Biochemist: The target is tRNA-guanine(15) transglycosylase from Euryarchaeota, possibly just one domain of it.

Target sequence: MYKRSKYRGFSEALSRSDALKIIRRIADFQFSDGAGEILFPNEVKIVFSTTGKPRQMLLNDRRVATLRPKDGFLTLGILGAESLRRNFSYPRFRVCMMNDVSEFIAEGRNLFAKHVVEVDERIRAGDEVIVVNKEDEILGTGKAILSGNEMLLFERGIAVKIRHGNEASED

Starting minibinder: MDDELVALFKILSPEQVRTFFEKAMERPESRKFLIEELKNSEIVREFFSELMPEISSEEALKILEAMQ

This is the structural model for those sequences.
């Protein structure tokens, strides 16, 4: 008799090669086909948790992405957002805001719906998104609170809860 | 391919795997990949059946294909 306890093997350590394949597959599922290789080139550093699971991905000691333990999806660092911006045509993954108050997003403050001017219509609530200005320059990354359509329709409320602001964007 | 998704499910809790399936079904890009996994991997179908009790993998596949 075969006993299937497939989700009870969660404690097994992963090789770096296997972890790389897994995080790339997650990125393809979460963002788009091809995103995994764009975000996680062979030289990416994978920081493992104390239980041997991939936790954080770095390039040159800077965050590309983090694997969320709660649901197995990725959050983006600024480097990861820039990689997606360069390799996927506007407006994919983007929430575009007016320039007037964009410095507040770069400082890490939340984006309100009234300041959103254009958006990837495929965005759903809970998605990891890229916040850009009108020139398609990265301001930050965060979690969509509203869907793309809701962001354009609503005049009140938080559209994106900012996770990382791009503090280097001081203009 | 199915090895990577199975490996991911082994590092997630049952609740996390259920959340992964729910999010994957809601998103157009991920639907395509989920359809392929459900067709081609008995192990993924077994995870799905165990963790998504309201809908069989066969019913889910029909709905997802109709949404393409």
């Amino acid at each position: 008799m075969y006993k299937r306890s497939k989700y009870r093997g969660f404690s097994e350590a992963l090789s770096r090669s296997d972890a790389l394949k897994i995080i790339r597959r997650i990125a393809d599922f979460q963002f788009s086909d091809g995103a995994g290789e764009i975000l996680f080139p062979n030289e990416v550093k994978i920081v493992f948790s104390t239980t041997g699971k991939p936790r954080q991905m770095l390039l040159n000691d800077r965050r590309v992405a983090t694997l969320r333990p709660k649901d197995g999806f990725l959050t983006l660092g600024i480097l990861g957002a820039e990689s997606l911006r360069r390799n996927f045509s506007y407006p994919r993954f983007r929430v575009c805001m007016m320039n007037d108050v964009s410095e507040f997003i770069a400082e890490g403050r939340n984006l309100f719906a009234k300041h959103v001017v254009e958006v990837d219509e495929r965005i759903r609530a809970g998605d990891e998104v890229i916040v850009v200005n009108k020139e398609d320059e990265i301001l930050g990354t965060g979690k969509a609170i509203l869907s793309g359509n809701e962001m354009l329709l609503f005049e009140r409320g938080i559209a994106v809860k900012i996770r990382h602001g791009n503090e280097a964007s001081e203009d | 391919m199915d090895d990577e998704l199975v490996a991911l499910f082994k590092i997630l809790s049952p609740e996390q795997v259920r959340t992964f399936f729910e999010k994957a079904m809601e998103r157009p890009e991920s639907r395509k990949f989920l359809i392929e996994e459900l067709k081609n991997s008995e192990i993924v179908r077994e995870f799905f059946s165990e963790l998504m009790p309201e809908i069989s993998s066969e019913e889910a596949l029909k709905i997802l294909e109709a949404m393409q």

Structural biologist: Every structure and binding outcome here comes from computation, not measurement.

Biochemist: The first trial is F9Y+E29N+F47L+L51I. Of these binder residues, only E29 steadily contacts the target, through salt bridges to R92 and R122. Is the variant predicted to bind less or more avidly than the starting baseline?

Structural biologist: Less avidly, and it has no reliable placement on the target. Asparagine gives up the charge behind those bridges, but the other mutations could also disturb the binder's own packing.

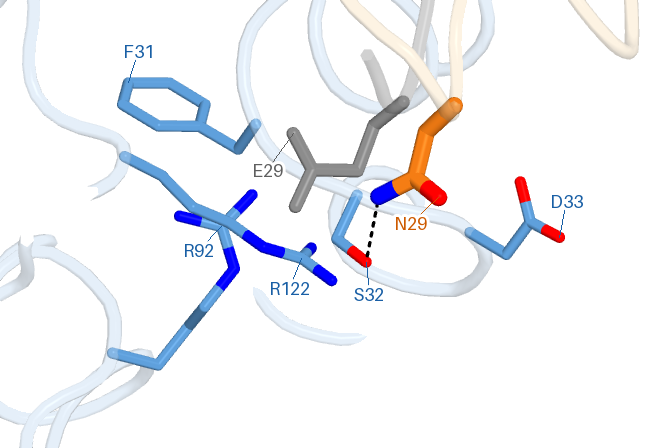
E29N near target R92 and R122, with the old side chain gray, the new one orange and target residues blue. Throughout, dashed lines are the polar contacts of just the one model drawn; some don't hold up in repeat predictions, and the text doesn't count them.

Biochemist: Next is F20I+K23R+L34Q+E46Q. F20 rests against target F29 and F73, while K23 pairs with target D71 beside R68 and F73. L34 grazes target F29, and E46 meets target R4. Can this out-bind the baseline?

Structural biologist: No, it is predicted to fall short, with an uncertain pose. Isoleucine may fit poorly where a ring sat between target aromatics, though no mutation is isolated.

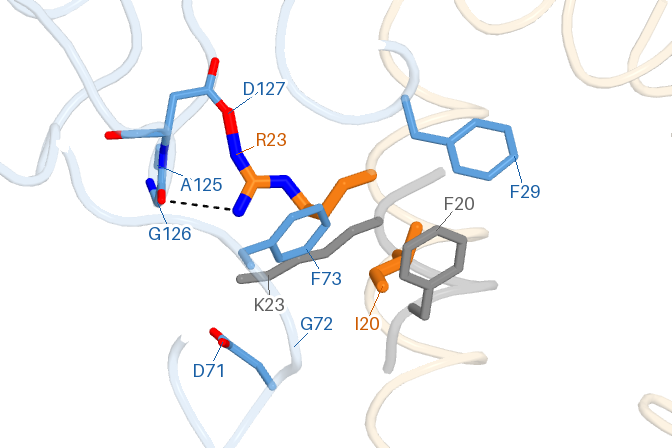
K23R and F20I near target F29, D71 and F73.

Biochemist: In E4P+L12F+Q16E, E4 lies against target K21 and R25, L12 touches target G72, and Q16 hydrogen-bonds to the backbone of target P69 and K70. Is predicted binding worse or better?

Structural biologist: Better, so this becomes the baseline. P4 keeps those neighbors and adds target I22, F12 adds target K53, and E16 forms a salt bridge with that lysine. Binder M1 also settles against target D18, K21 and I22. Proline may suit the first helical turn, and the larger ring may fill more space, but they share the credit with the new charge pair.

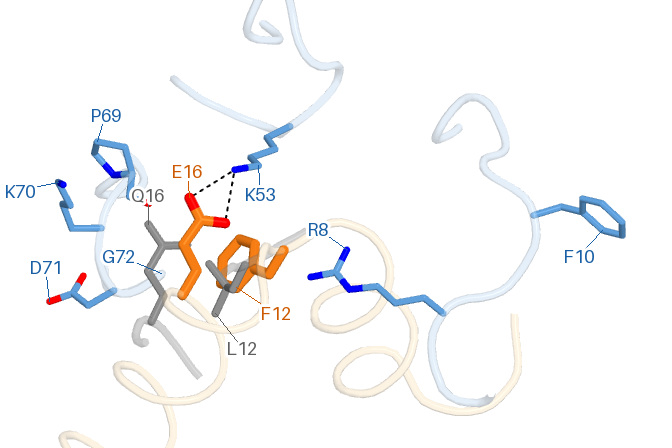
Q16E and L12F near target K53, K70 and G72.

Biochemist: Now E26V+F33T. E26 brushes target R124, and F33 covers target D28, F29 and D33. What is the predicted verdict?

Structural biologist: Detrimental, with no dependable pose. Threonine probably covers target F29 poorly, and both replacements are beta-branched, which helices tend to disfavor.

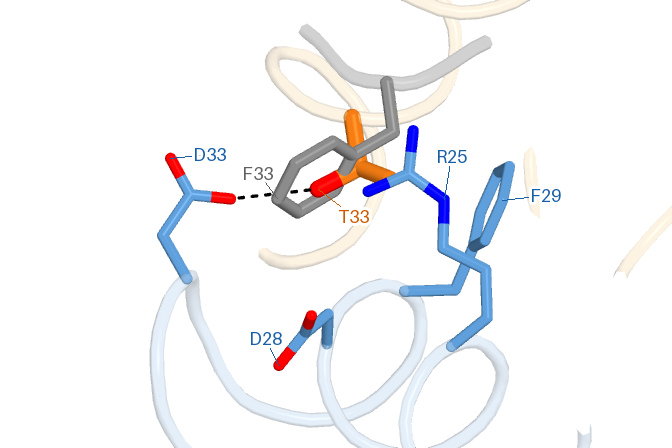
F33T near target D28, F29 and D33.

Biochemist: Take P4E+E29S. P4 contacts target K21, I22 and R25. E29 touches target F31 and pairs with R92, but sits near the like-charged D127. Would you expect this to help engagement?

Structural biologist: No, it should hinder it greatly, and the pose is unresolved. Restoring glutamate might loosen the start of helix 1, while serine is probably too short to replace E29's contacts.

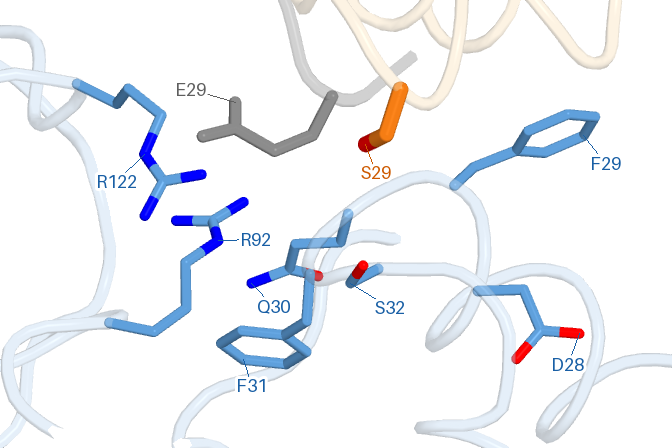
E29S near target F31, R92 and R122.

Biochemist: For E16R+T19V+E26D, E16 pairs with target K53, T19 touches target D71, and E26 skims target R124. What do you predict for complex formation?

Structural biologist: It is predicted to be disfavored. V19 keeps its contact, D26 makes a backbone hydrogen bond with target R124, and R16 bonds to the backbone of target R68 and P69. However, R16 puts positive charge beside target K53, and trading attraction for repulsion plausibly outweighs those gains.

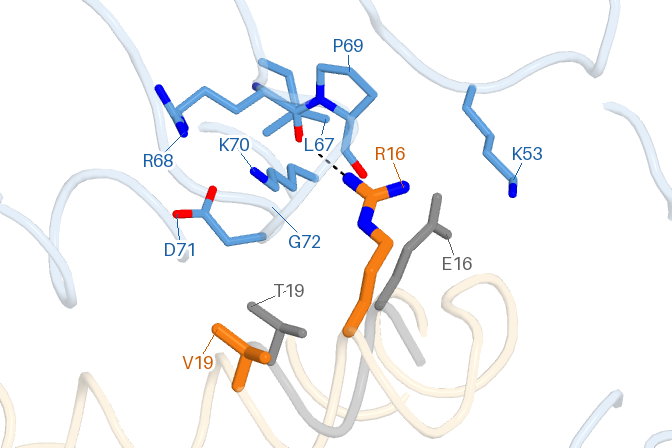
E16R and T19V near target K53, P69 and D71.

Biochemist: With F9E+I11D, F9 has no lasting target contact, and I11 leans on target K53. Does the modelled variant bind less or more avidly?

Structural biologist: Far less avidly, without a trustworthy pose. An acid near lysine sounds attractive, but I11 may be serving as a nonpolar surface for the lysine's hydrocarbon stem. Charging position 9 could also destabilize the binder.

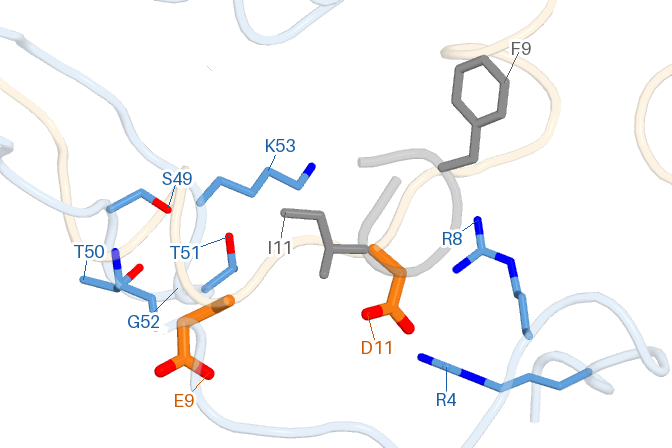
I11D and F9E near target R8 and K53, with the variant laid onto the earlier design's pose.

Biochemist: Then E29Q+F33L. E29 still lies by target F31, R92 and D127, and F33 against target D28, F29 and D33. Can it beat the baseline?

Structural biologist: Yes, by a wide predicted margin, and both mutations carry forward. Q29 keeps target F31 and hydrogen-bonds to the backbone of Q30, while L33 retains target D28 and F29. Glutamine preserves reach while removing the repulsion from target D127, and leucine may fit more easily than a ring. Either could drive the gain, and the bridge to target R92 appears dispensable.

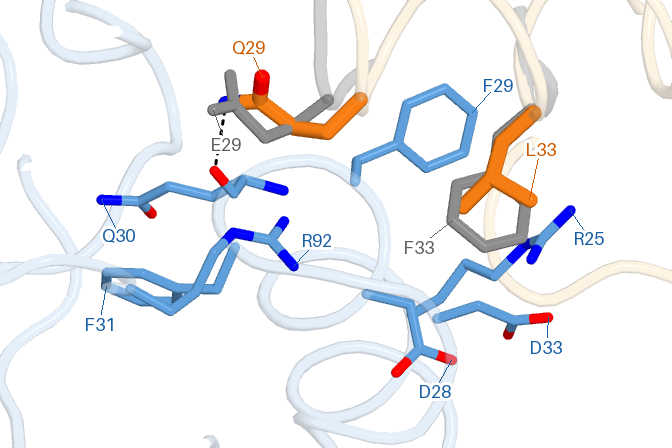
E29Q and F33L near target F29, Q30 and F31.

Biochemist: Consider A7Q+E37Q+F47V+E50A. A7 touches target I22, E37 pairs with target R25, F47 makes no steady contact, and E50 meets target Y2. Worse or better in the prediction?

Structural biologist: Much worse. Q37 loses the salt bridge, A50 loses its contact, and V47 still has none. Q7 touches target I22, but binder L8 no longer does. Neutralizing position 37 is a plausible cost, even though binder D3 now pairs with target R25.

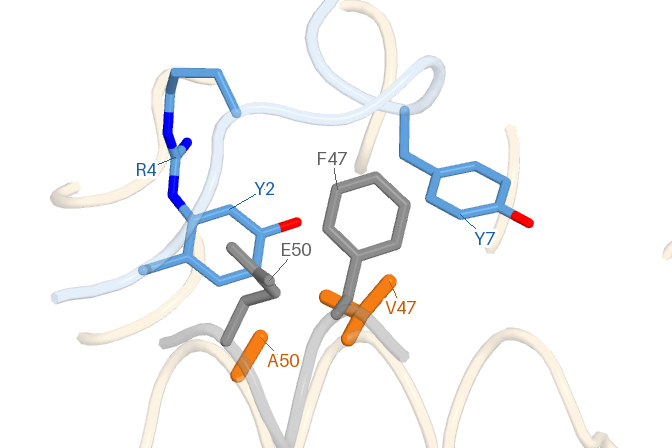
E50A and F47V near target Y2, R4 and Y7.

Biochemist: Next, P4E+P28H+L34M+F47L. P4 sits against target K21, I22 and R25. P28 and L34 only graze target R124 and F29, respectively, and F47 has no regular partner. Your computed verdict?

Structural biologist: Strongly detrimental, with no reliable pose. P4E again appears in a large loss, although both prolines lie near helix starts and removing either might alter the binder's shape.

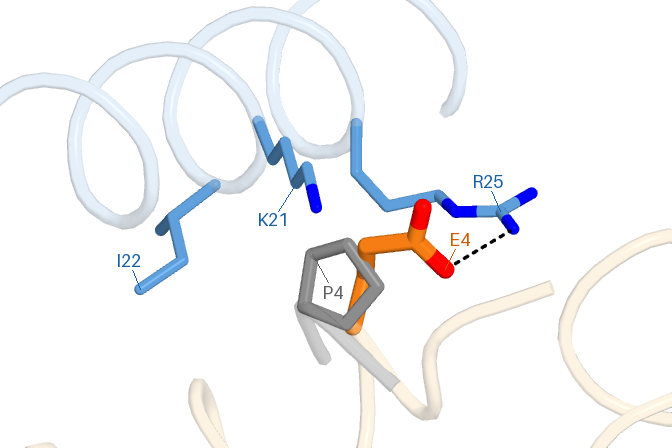
P4E near target K21, I22 and R25.

Biochemist: In L5M+I11V, L5 contacts target F29 and I11 contacts target K53. Should this help the binder engage?

Structural biologist: No, it is expected to hinder engagement severely. M5 keeps target F29 and adds R25, V11 keeps target K53 and adds L14, and binder M1 loses target D18. Those contacts hardly explain so large a drop; exact side-chain shape may matter along helix 1.

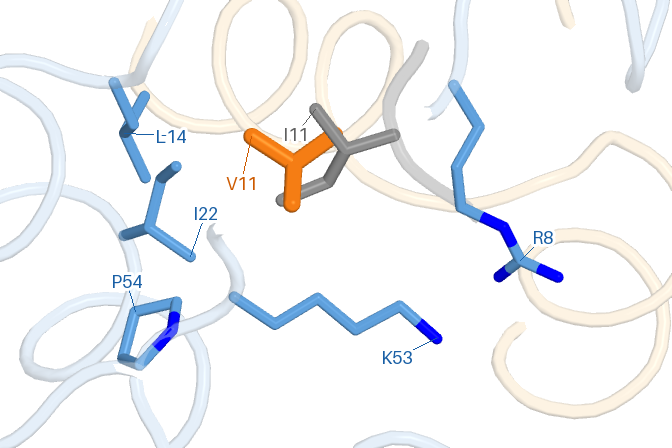
I11V near target L14, I22 and K53.

Biochemist: Now L33M+I43K. L33 lies against target D28 and F29, while I43 has no steady target contact. How should complex formation respond?

Structural biologist: It is predicted to be favored, giving a new baseline. M33 keeps the same partners, and K43 still has none. Nearby, binder Q29 shifts its hydrogen bond from the backbone of target Q30 to that of D28, and binder S30 gains a backbone bond with target F29. Flexible methionine may let helix 3 settle, though K43 could contribute indirectly.

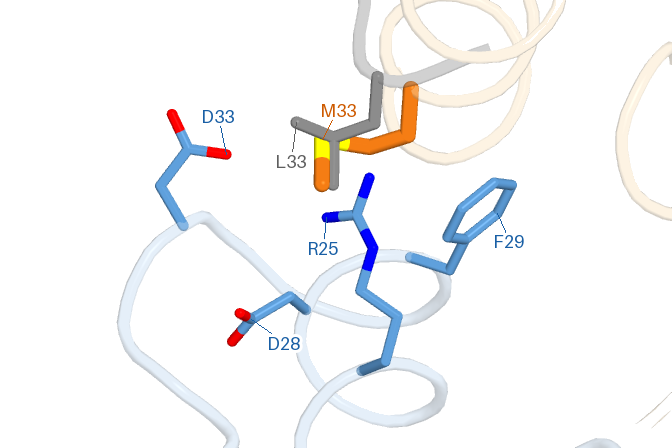
L33M near target D28 and F29.

Biochemist: Take A7G+S30G+M33L+M52F. A7 touches target I22, S30 contacts and backbone-bonds to target F29, M33 covers target D28 and F29, and M52 has no stable partner. Is predicted binding less or more avid?

Structural biologist: More avid, and all of these enter the baseline. The glycines only brush their former partners, L33 keeps its contacts, and F52 makes no steady ones. Binder F9 gains target Y7, and binder K10 and I11 gain target L14, while I11 and F12 leave target K53. Smaller side chains may allow the helices to reseat, but that is an inference about the whole set.

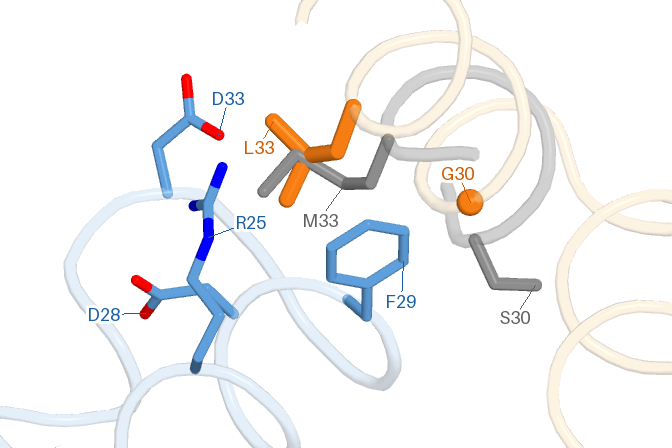
M33L and S30G near target D28 and F29.

Biochemist: For F9Y+K10H+F20L+Q29V, F9 touches target Y7 and K10 touches target L14. F20 nestles among target I26, F29, D71, G72 and F73. Q29 contacts target F29 and S32, and hydrogen-bonds to D33 and the D28 backbone. Can this outdo the baseline?

Structural biologist: No, the prediction has it falling short. Y9 and H10 keep their partners, but L20 makes only glancing contact and V29 loses the hydrogen bonds. Those losses are the likeliest causes.

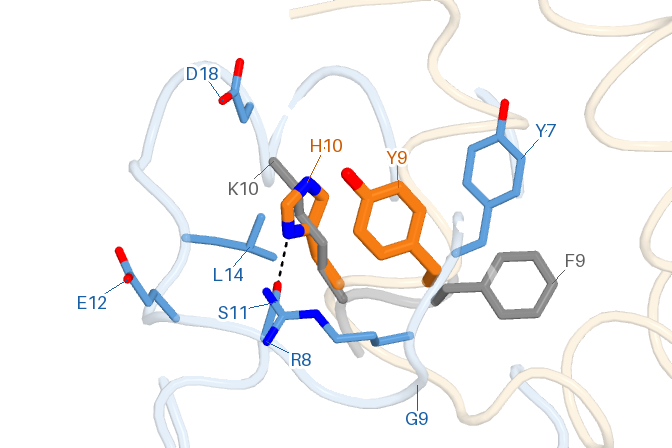
K10H and F9Y near target Y7 and L14.

Biochemist: Then L5M+F12I+Q29K. L5 meets target R25 and F29, F12 lies against target L67, P69 and G72, and Q29 bonds to target D28 and D33. Is modelled binding worse or better?

Structural biologist: Far worse, and the placement is uncertain. Isoleucine may not span the surface that F12 covers, and lysine cannot copy glutamine's combination of donor and acceptor. L5M also recurs in a large loss, so the blame stays divided.

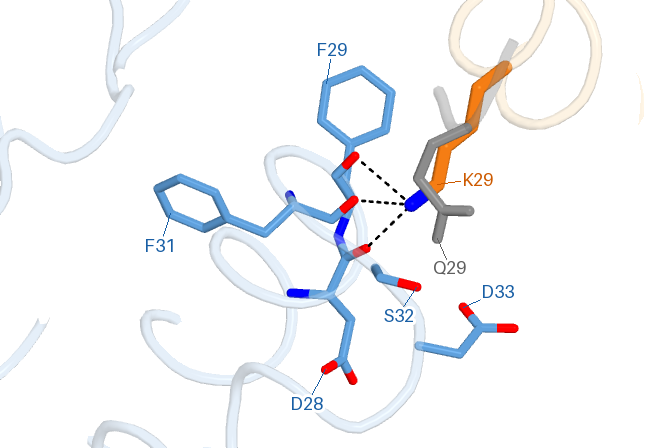
Q29K near target D28, S32 and D33.

Biochemist: In P4E+Q29S+E50K, P4 touches target K21 and R25, Q29 has those same hydrogen bonds, and E50 skims target S5 and Y7. What verdict is predicted?

Structural biologist: Strongly detrimental, and the pose shifts. E4 keeps its neighbors without forming a salt bridge, S29 bonds instead to the backbone of target F29 and F31, and K50 has no steady contact. Binder M1 loses target D18 and K21, suggesting that proline helps position the N-terminus, although P4E never appears alone.

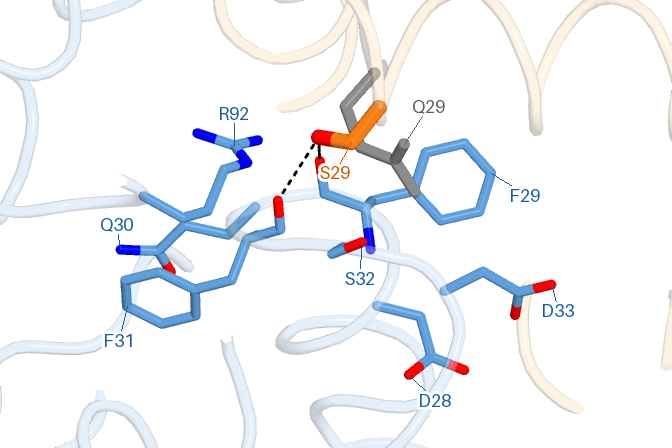
Q29S near target D28, F29, F31 and D33.

Biochemist: Consider E26I+E46D. E26 makes a backbone hydrogen bond with target R124, and E46 pairs with target K6 and hydrogen-bonds to Y7. Would you expect help with engagement?

Structural biologist: No, it should be a hindrance. D46 preserves both interactions, but I26 loses its contact. Binder Q29 also loses its hydrogen bonds, and binder K32 its bridge to target D33. A branched residue at 26 may unsettle the neighboring start of helix 3.

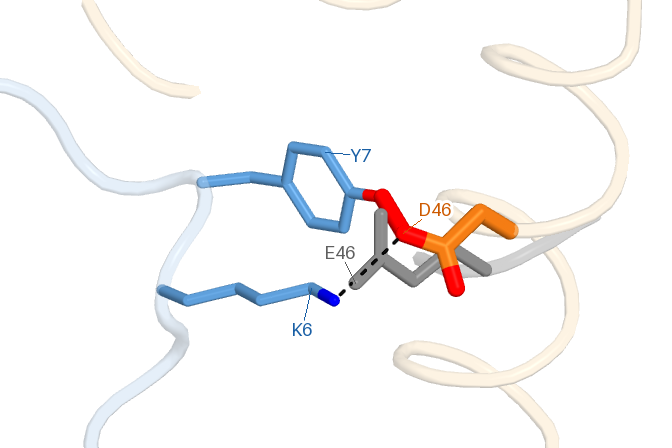
E46D near target K6 and Y7.

Biochemist: Now F20L+E50K. F20 contacts target I26, F29 and D71 through F73, while E50 brushes target S5 and Y7. Your prediction for complex formation?

Structural biologist: It is predicted to be strongly disfavored. L20 retains only target I26, K50 has no lasting contact, and binder F12 and F21 lose target P69 and F29, respectively. Leucine seems unable to fill the aromatic site, though lysine near the target's basic N-terminus may also cost something.

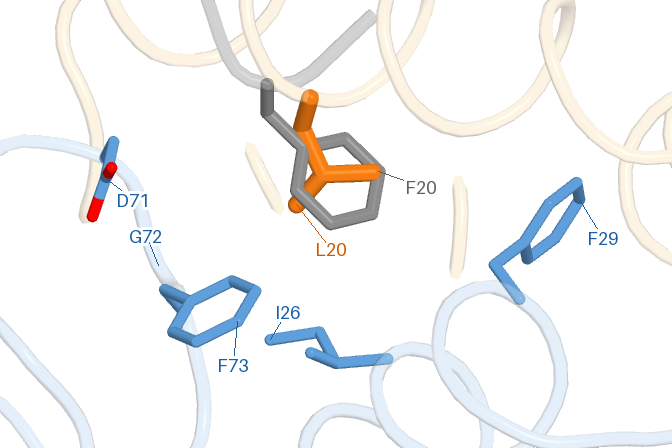
F20L near target I26, F29 and F73.

Biochemist: With E37D+E50W, E37 pairs with target R25, and E50 again just grazes target S5 and Y7. Is the variant expected to bind less or more avidly?

Structural biologist: About equally, so the baseline stays. D37 preserves the salt bridge, and W50 spreads over target Y2, R4 and Y7. The added surface brings no clear net benefit, unless the shorter acid offsets it.

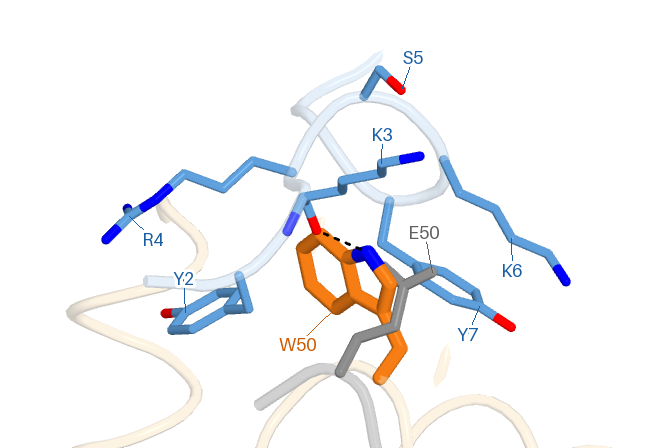
E50W near target Y2, R4 and Y7.

Biochemist: Which design comes out best overall?

Structural biologist: The one from trial 13, carrying E4P+A7G+L12F+Q16E+E29Q+S30G+F33L+I43K+M52F relative to the start. It has a confidently modelled interface and is predicted to bind far better than the starting design.

Final sequence: MDDPLVGLFKIFSPEEVRTFFEKAMERPQGRKLLIEELKNSEKVREFFSELFPEISSEEALKILEAMQ

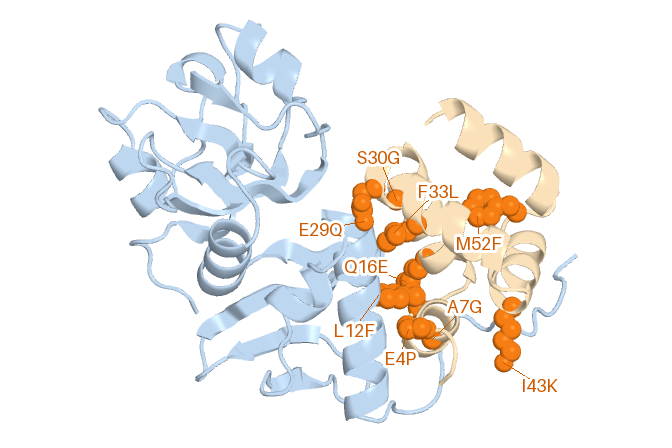
The whole final complex, with the target pale blue, the binder pale orange and side chains that differ from the start as orange spheres.

Biochemist: What does this target want from a binder?

Structural biologist: The predictions favor nonpolar coverage around target F29, supplied by binder L5, F20, F21 and leucine or methionine at 33. They favor phenylalanine at 20, reaching target I26 and F73, and at 12, against target L67, P69 and G72. Along helix 1, they favor proline at 4 by target K21 and R25, phenylalanine at 9 by target Y7, and isoleucine at 11 by target L14, I22 and P54. Glycine is accommodated at 7 and 30.

Around that center, they favor glutamine at 29 for hydrogen bonds to target D28 and D33, and acids at 16, 37 and 46, near target K70, R25 and K6. Binder K23, R27 and K32 complement target D71, D127 and D33.

The predictions argue against replacing the rings at 12 and 20 with aliphatic side chains, and against glutamate at 4, methionine at 5, valine or aspartate at 11, beta-branching at 26 or 33, and positive charge at 16, 29 or 50. Because every trial combines mutations, these preferences remain inferences, firmest where they recur.